# Designing a minibinder against a CENP-V/GFA domain-containing protein

The target is a CENP-V/GFA domain-containing protein from Pseudomonadota.

Target sequence: MSISYSGGCACKAIRYECSAEPIFSLNCHCRDCQRATGSAYASVRIVPAPAFRIVSGEPRYHRVKSDLGHDVERGFCPDCGSPILGKIAEKPEIVLIFCGSLDDPSQYSPSMDFYTTSAQPWDFMDPALTKFAKGLPNS

Starting binder sequence: QPKAFSELTEEEVRALYEHYRPKFAAAFKGFGLESEEEAMEFFKSFMSDFDDEVTQAMVKEVQ

Predicted complex (target, then binder):
């Protein structure tokens, strides 16, 4: 019954724990996620906020407005730059985990690709995942 | 033509809720939601921002 997993940044200054299965797991191909990760897309677990906590360190946050006008914050390690998490101010019930920050990222299992219309030509996508031109507000 | 979340039937919304409510359990508890009515309204508020095509695909998957 108890779920527990952890993650953090490359330099280990930031550590987090989560005690719930993800509500959603998805790849986001929007331009903001490309810039935030320096990659073709962000691998995202959406989890209940009460199940997530930072156990050491403090991420720095960069804030943007989404297409729907929501305040989206991306948390990263100020020491090593690792992207860690995202928050949507209007959705305090969730935290978005950047799944490259998981201690065991092999457990990441996405079902969907969001914002595929902004994906780069070199972005190789698993054809088994459901594709959406948009998704949920993120930039 | 995909439906907006606000255009879903009560049956469609119920089906989504029943499928996803175990995944929201920690949120319901952490935000002090004490009744099914409160949990349902919380769920609907969260889900209403998904793009219409995502909403329709989720409804199809849970039917």
């Amino acid at each position: 019954m108890s779920i527990s997993y952890s993650g953090g940044c490359a330099c280990k200054a930031i550590r987090y724990e989560c005690s719930a299965e993800p509500i959603f797991s998805l790849n986001c191909h929007c331009r903001d996620c490309q810039r935030a990760t320096g990659s073709a897309y962000a691998s995202v677990r959406i989890v209940p906020a009460p199940a997530f906590r930072i156990v050491s360190g403090e991420p720095r946050y960069h804030r943007v407005k989404s297409d729907l006008g929501h305040d989206v914050e991306r948390g990263f390690c100020p020491d090593c730059g690792s992207p860690i998490l995202g928050k949507i101010a209007e959705k305090p019930e969730i935290v978005l985990i950047f799944c490259g920050s998981l201690d065991d990222p092999s457990q990441y299992s996405p079902s969907m690709d969001f914002y595929t219309t902004s994906a780069q030509p070199w972005d190789f996508m698993d054809p088994a995942l459901t594709k959406f031109a948009k998704g949920l507000p993120n930039s | 033509q995909p439906k907006a979340f606000s255009e879903l039937t009560e049956e469609e919304v119920r089906a989504l809720y029943e499928h996803y409510r175990p995944k929201f359990a920690a949120a319901f508890k952490g935000f002090g939601l004490e009744s099914e009515e409160e949990a349902m309204e919380f769920f609907k508020s969260f889900m209403s921002d998904f793009d219409d095509e995502v909403t329709q695909a989720m409804v199809k998957e849970v039917q």

All structures and outcomes here are computed predictions, not laboratory measurements.

## Side chains along the binder's helices

Q: Before Lys23Asn/Phe31Ser/Val62Leu goes on the order sheet, does it hurt binding to the target?

A: Yes, predicted binding suffers badly. In the starting design, binder Lys23 rests against target Ile23, and binder Phe31 covers target Pro50, Pro92 and Glu93, while binder Val62 has no lasting contact. The variant cannot be placed reliably on the target. Two short polar side chains may supply too little nonpolar surface, though no single edit can be blamed. The starting design remains the reference, the design on which each variant is built until one outperforms it.

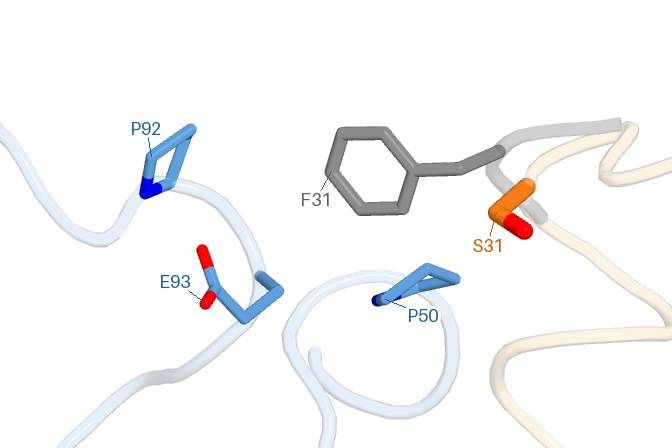
Phe31Ser is overlaid on the reference pose near target Pro50, Pro92 and Glu93, with the old side chain gray, the new one orange and target residues blue. Each close-up shows one of several predicted models, with close polar atoms joined by dashes; some don't hold up in repeat predictions, and the text doesn't count them.

Q: Is Phe46Trp, in helix 2, tolerated without loss of affinity?

A: No, much of the predicted affinity is lost. Binder Phe46 touches target Phe24, Lys91, Glu93 and Ile94, and its backbone hydrogen-bonds to that lysine. Tryptophan reaches target Ile23 but gives up Lys91 and Ile94, and binder Phe50 separates from target Phe114. The larger ring probably fits poorly and disturbs neighboring packing.

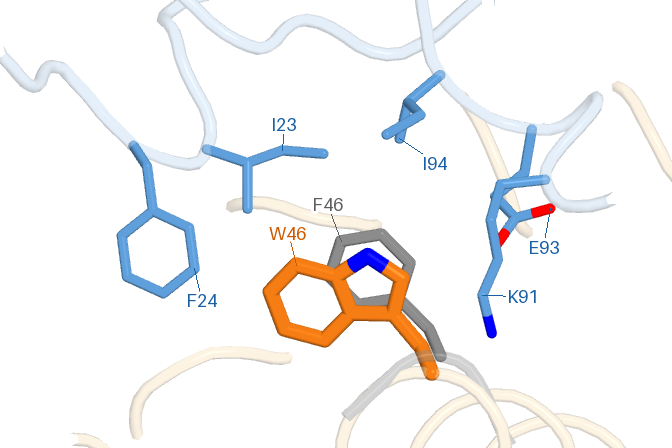
Phe46Trp is shown with target Ile23, Phe24, Lys91, Glu93 and Ile94.

Q: Would you expect Val54Ala, in helix 3, to help this binder engage the target?

A: No, it is predicted to hinder engagement severely. Binder Val54 sits against the rings of target Phe114 and Phe132, and with alanine no dependable bound arrangement emerges. Removing two methyl groups likely leaves this hydrophobic patch underfilled.

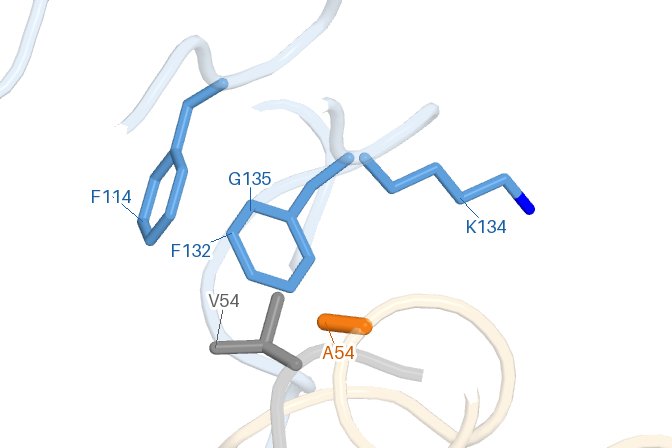
Val54Ala is shown with target Phe114, Phe132, Lys134 and Gly135.

Q: Would Ala27Ile, in helix 1, disrupt binding to the target?

A: No, it enhances predicted binding. Binder Ala27 only grazes target Pro48, Pro50 and Glu93, whereas isoleucine settles against Pro48 and Glu93. Elsewhere, binder Val54 gains target Gly135, binder Asp51 leaves target Lys134, and the backbones of binder Ser45 and Phe46 lose their hydrogen bonds to target Lys91. Filling spare room with a branched hydrocarbon apparently outweighs those losses. Ala27Ile joins the reference.

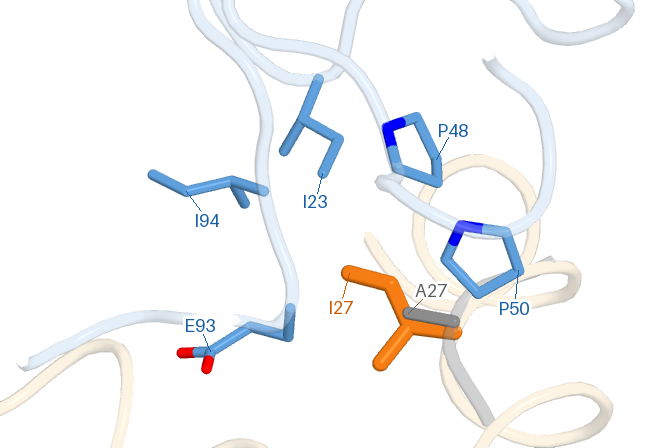
Ala27Ile is shown with target Ile23, Pro48, Pro50, Glu93 and Ile94.

## Around target Gly135, Ile23 and Phe24

Q: Asp51Glu, in the loop between helices 2 and 3, would impair recognition of the target. True?

A: True, modelled recognition is impaired. Binder Asp51 touches target Gly135 and shares a backbone-to-backbone hydrogen bond with it. Glutamate keeps both, adds another hydrogen bond to that glycine's backbone, and reaches target Leu136 and Pro137. These contacts do not explain the decline, and they show that touching more of the target is no guarantee of improvement.

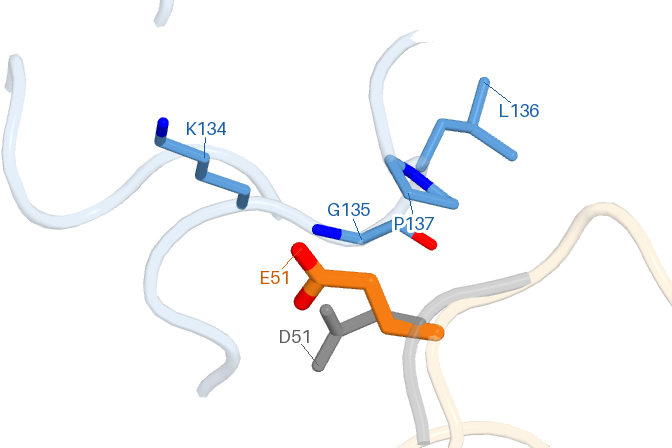
Asp51Glu is shown with target Lys134, Gly135, Leu136 and Pro137.

Q: Could Tyr20Phe, in helix 1, give the binder a tighter hold on the target?

A: No, the predicted hold stays similar. Either ring lies against target Phe24, which suggests that the tyrosine hydroxyl contributes little. The reference keeps Tyr20.

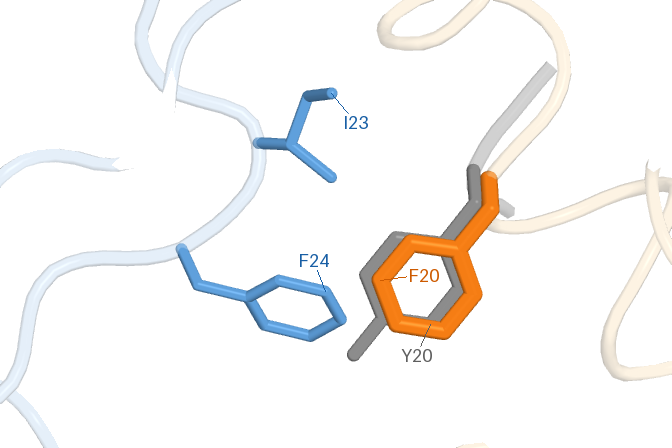
Tyr20Phe is shown with target Ile23 and Phe24.

Q: Before Lys23Ile is ordered, does this helix 1 edit hurt binding?

A: Yes, computed binding suffers greatly. Binder Lys23 leans on target Ile23, so a hydrophobic replacement might seem natural, yet the variant has no convincing placement on the target. Lysine's long, flexible chain may offer a reach that isoleucine lacks, or its charge may suit nearby target Glu21.

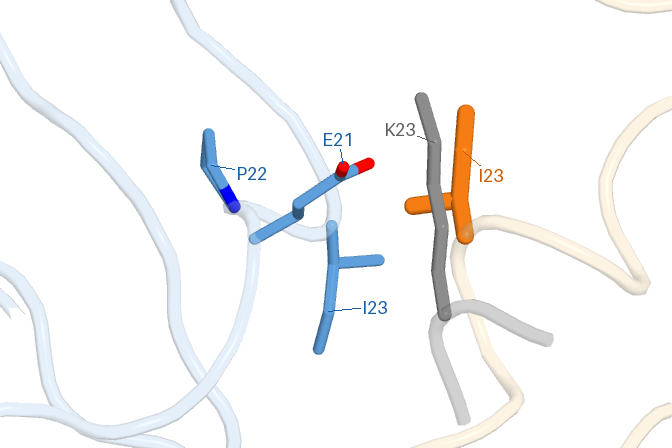
Lys23Ile is shown with target Glu21, Pro22 and Ile23.

Q: Does the binder tolerate Val54Asn without losing affinity?

A: No, predicted affinity falls steeply. In the reference, binder Val54 meets target Phe114, Phe132 and Gly135; with asparagine, the bound geometry becomes uncertain. Asparagine is near valine in size, but its amide is costly to bury without hydrogen-bond partners. Taken with the alanine result, this suggests that the site needs both enough bulk and a nonpolar surface.

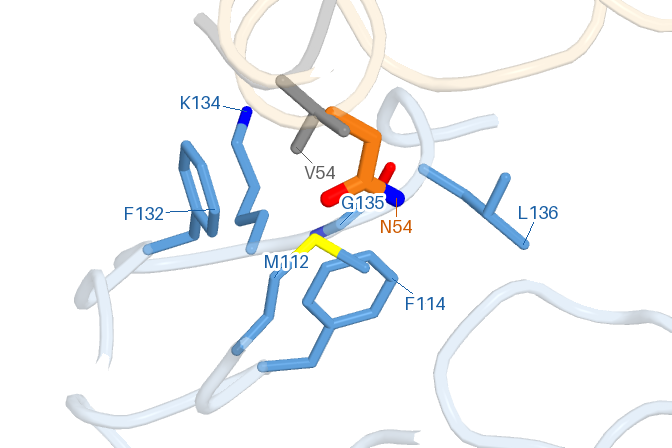
Val54Asn is overlaid on the reference pose near target Phe114, Phe132 and Gly135.

Q: Would you expect Lys23Phe/Ile27Ser/Val54Tyr to help the binder engage the target?

A: No, it is expected to hinder engagement greatly. The replaced lysine touches target Ile23, the isoleucine target Pro48 and Glu93, and the valine target Phe114, Phe132 and Gly135. No reliable complex emerges to show what the new residues do. Serine may undo the packing gained at binder position 27, and the two rings may crowd their sites, but these effects cannot be separated.

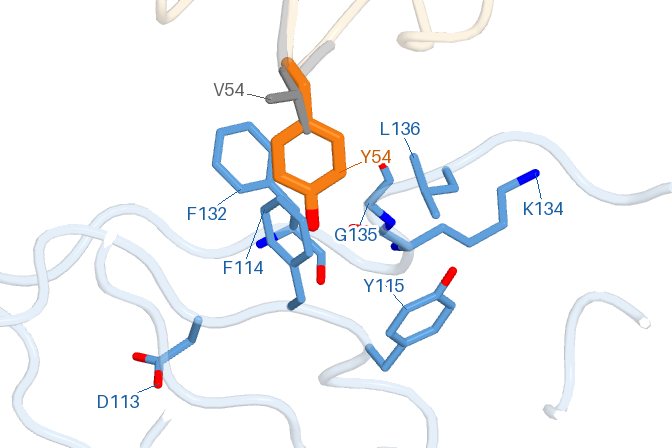
Val54Tyr is overlaid on the reference pose near target Phe114, Phe132 and Gly135.

## Helices 2 and 3 facing target Phe24 and Glu93

Q: Would Ala39Gln/Met58Leu disrupt binding to the target?

A: No, modelled binding is enhanced. Binder position 39, in helix 2, makes no consistent target contact before or after. In helix 3, binder Met58 touches target Phe24 and Met112, while leucine retains only Phe24. The less flexible leucine may settle more easily against that ring, or glutamine may act indirectly; the contacts do not decide between them. Both edits enter the reference.

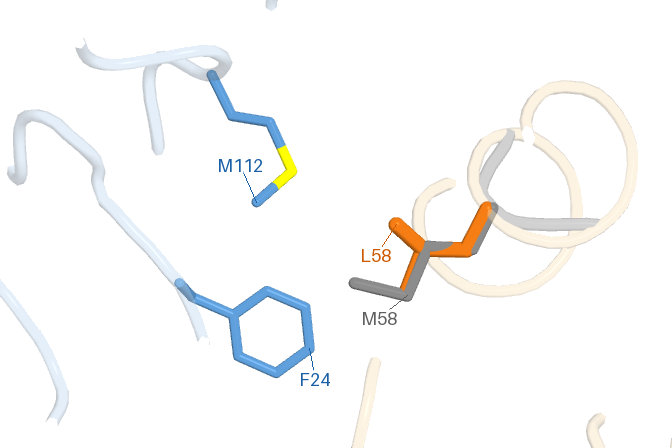
Met58Leu is shown with target Phe24 and Met112.

Q: Lys3Arg/Glu11Gly/Phe42Arg would impair recognition of the target. True?

A: Not true; predicted recognition improves. Binder positions 3 and 11 have no regular contact with the target in either design. In helix 2, binder Phe42 rests on target Glu93, which arginine only brushes. Binder Phe46 meanwhile exchanges contact with target Glu93 for target Phe24. A positive charge near the glutamate is plausibly favorable, but no salt bridge appears here and no edit is tested alone. All three are carried forward.

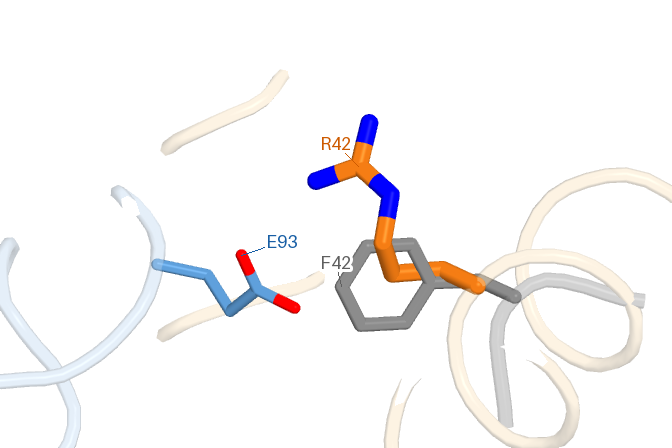
Phe42Arg is shown with target Glu93.

Q: Could Phe46Val give the binder a tighter hold on the target?

A: Yes, a tighter hold is predicted. Binder Phe46 contacts target Phe24 and Ile94, whereas valine contacts target Glu93. Binder Arg42 now lies against that glutamate and forms a salt bridge with it, and binder Asp49 picks up target Pro137. A smaller side chain may let helix 2 seat better, which would also fit the poor result with tryptophan. Phe46Val becomes part of the reference.

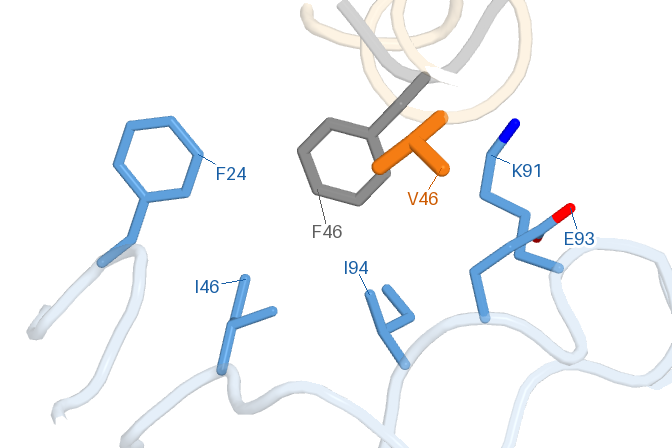
Phe46Val is shown with target Phe24, Ile46, Lys91, Glu93 and Ile94.

## The binder's Asp49–Asp51 loop and the surrounding helices

Q: Before Phe50Arg/Ala57Leu/Leu58His goes on the order sheet, does it hurt binding?

A: Yes, predicted binding suffers heavily. Binder Phe50 nestles among target Phe24, Phe114 and Leu136, while binder Ala57 and Leu58 meet target Phe132 and Phe24, respectively. The variant finds no well-defined position on the target. Arginine and histidine probably suit this hydrophobic surface poorly, and leucine at binder position 57 may be too large, though each edit's share is unknown.

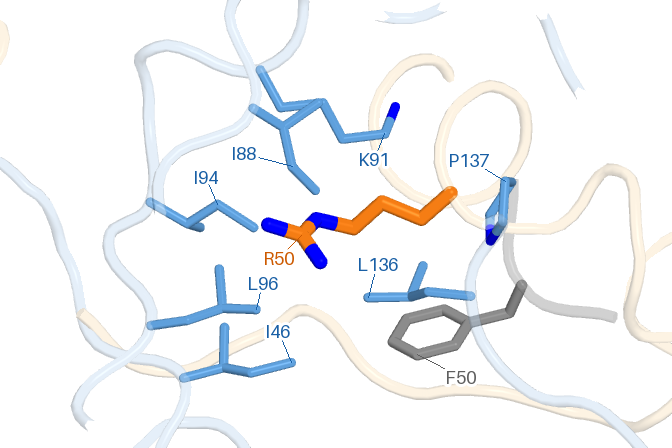
Phe50Arg is overlaid on the reference pose near target Ile88, Lys91, Ile94 and Leu136.

Q: Is Phe24Tyr, in the binder's helix 1, tolerated without loss of affinity?

A: No, computed affinity drops sharply. Both rings touch target Ile23. Farther away, binder Asp49 loses target Pro137 and binder Asp51 loses target Lys134, while target Gly135 gains a hydrogen bond from binder Asp51 and contact with binder Val54. The local contact does not explain so large a drop; perhaps the added hydroxyl is awkward to bury and shifts the binder.

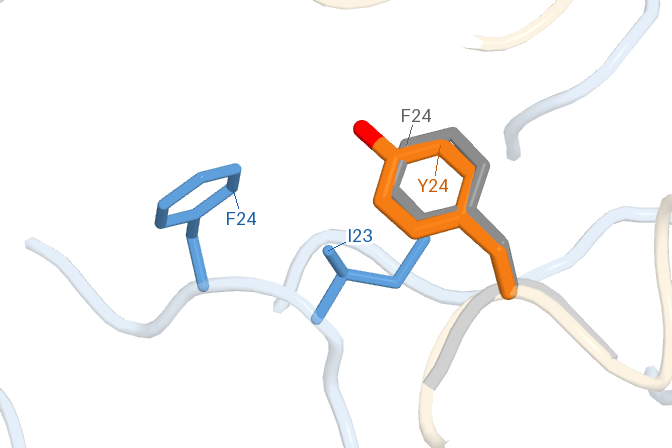
The binder's Phe24Tyr is shown with target Ile23 and Phe24.

Q: Would you expect Tyr20Asn/Phe50Asn to help this binder engage the target?

A: No, modelled engagement is much poorer. Both original rings lie against target Phe24, and binder Phe50 also reaches target Phe114 and Leu136. With two asparagines, no trustworthy bound structure is obtained. Small amides likely cannot replace this aromatic cover. That agrees with the neutral Tyr20Phe result, where the ring survives, but either edit could dominate here.

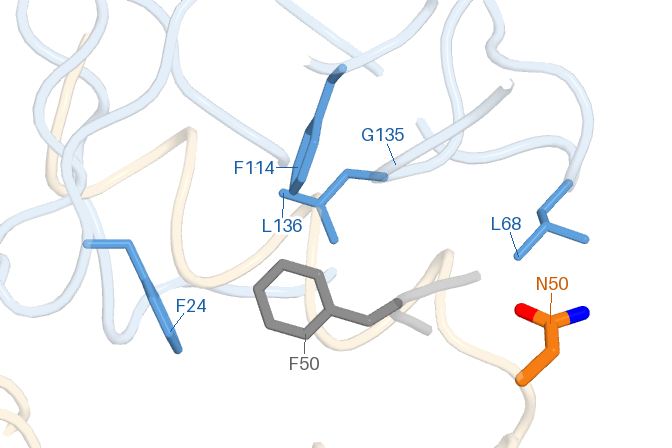
Phe50Asn is overlaid on the reference pose near target Phe24, Phe114 and Leu136.

Q: Would Ile27Asn/Asp49Val disrupt binding to the target?

A: Yes, predicted binding is strongly disrupted. At binder position 27, asparagine keeps target Pro48 but loses Glu93. At binder position 49, valine still touches target Lys91 but forfeits aspartate's salt bridge to it, along with target Leu68 and Pro137. Binder Phe31, Phe50 and Asp51 also lose contacts, and new hydrogen bonds from binder Lys23 to the backbone of target Pro22 and from binder Ser48 to target Lys91 apparently cannot compensate. Lost packing and lost charge pairing may both contribute.

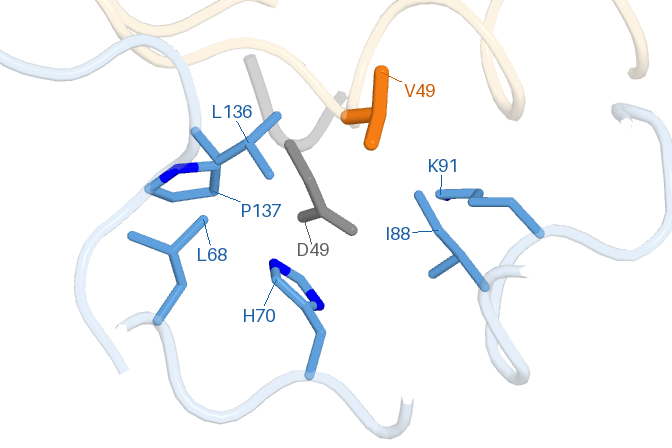
Asp49Val is shown with target Leu68, His70, Lys91 and Pro137.

Q: Tyr20Met/Asp49Trp/Val54Trp would impair recognition of the target. True?

A: True, recognition is predicted to be greatly impaired. Methionine preserves the contact with target Phe24. Binder Trp49 spreads over target Ile88, Lys91, Ile94, Leu136 and Pro137 but cannot form the salt bridge. Binder Trp54 keeps target Phe114 and Phe132 and adds Phe24 and Met112, while binder Leu58 loses target Phe24. The bulky rings may displace better-fitting interactions, though the combination hides which edit matters most. The reference is unchanged.

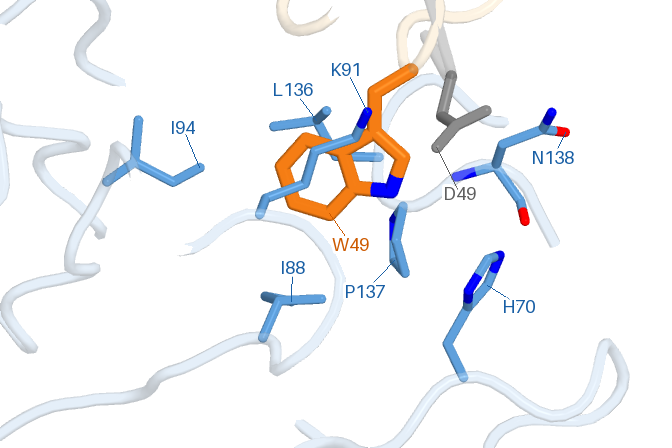
Asp49Trp is shown with target Ile88, Lys91, Ile94, Leu136 and Pro137.

## The whole interface

The best design overall carries Lys3Arg/Glu11Gly/Ala27Ile/Ala39Gln/Phe42Arg/Phe46Val/Met58Leu. Its predicted binding is far better than that of the starting design, and its interface is modelled with confidence.

Final binder sequence: QPRAFSELTEGEVRALYEHYRPKFAAIFKGFGLESEEEQMERFKSVMSDFDDEVTQALVKEVQ

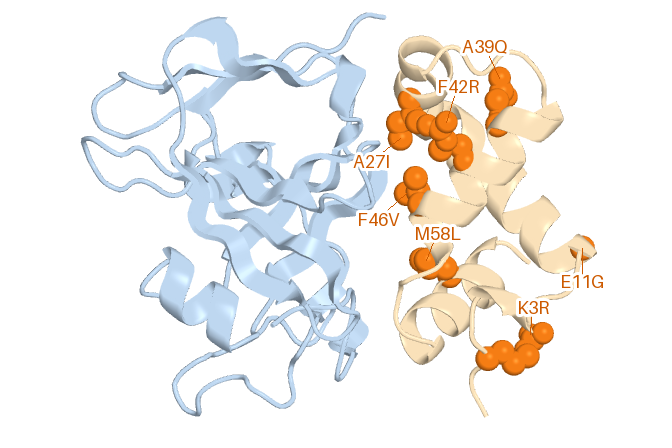
The final complex is shown with the target pale blue, the binder pale orange and the side chains that differ from the start as orange spheres.

The predictions favor closely fitted hydrophobic cover over target Phe24, Phe114, Phe132 and Leu136. The binder supplies it with tyrosine or phenylalanine at position 20, together with Phe50, Val54, Ala57 and Leu58. The evidence is most direct for Val54, where a smaller residue and a polar one each fare much worse alone. Along helix 1, the predictions favor binder Lys23 and Phe24 against target Ile23, with the nonpolar bulk of binder Ile27 and Phe31 over target Pro48, Pro50 and Pro92.

Around this packing, the favored design pairs binder Asp49 with target Lys91 and binder Arg42 with target Glu93, although neither charge is tested alone. Compact valine is preferred to a ring at binder position 46, and aspartate to glutamate at position 51, whose backbone bonds to target Gly135. On the binder, the predictions argue against isoleucine at 23, a ring hydroxyl at 24 and tryptophan at 46. With less certainty, because the edits come in groups, they also discourage polar residues at 27, 31 and 50, large rings at 54, and removing the negative charge at 49.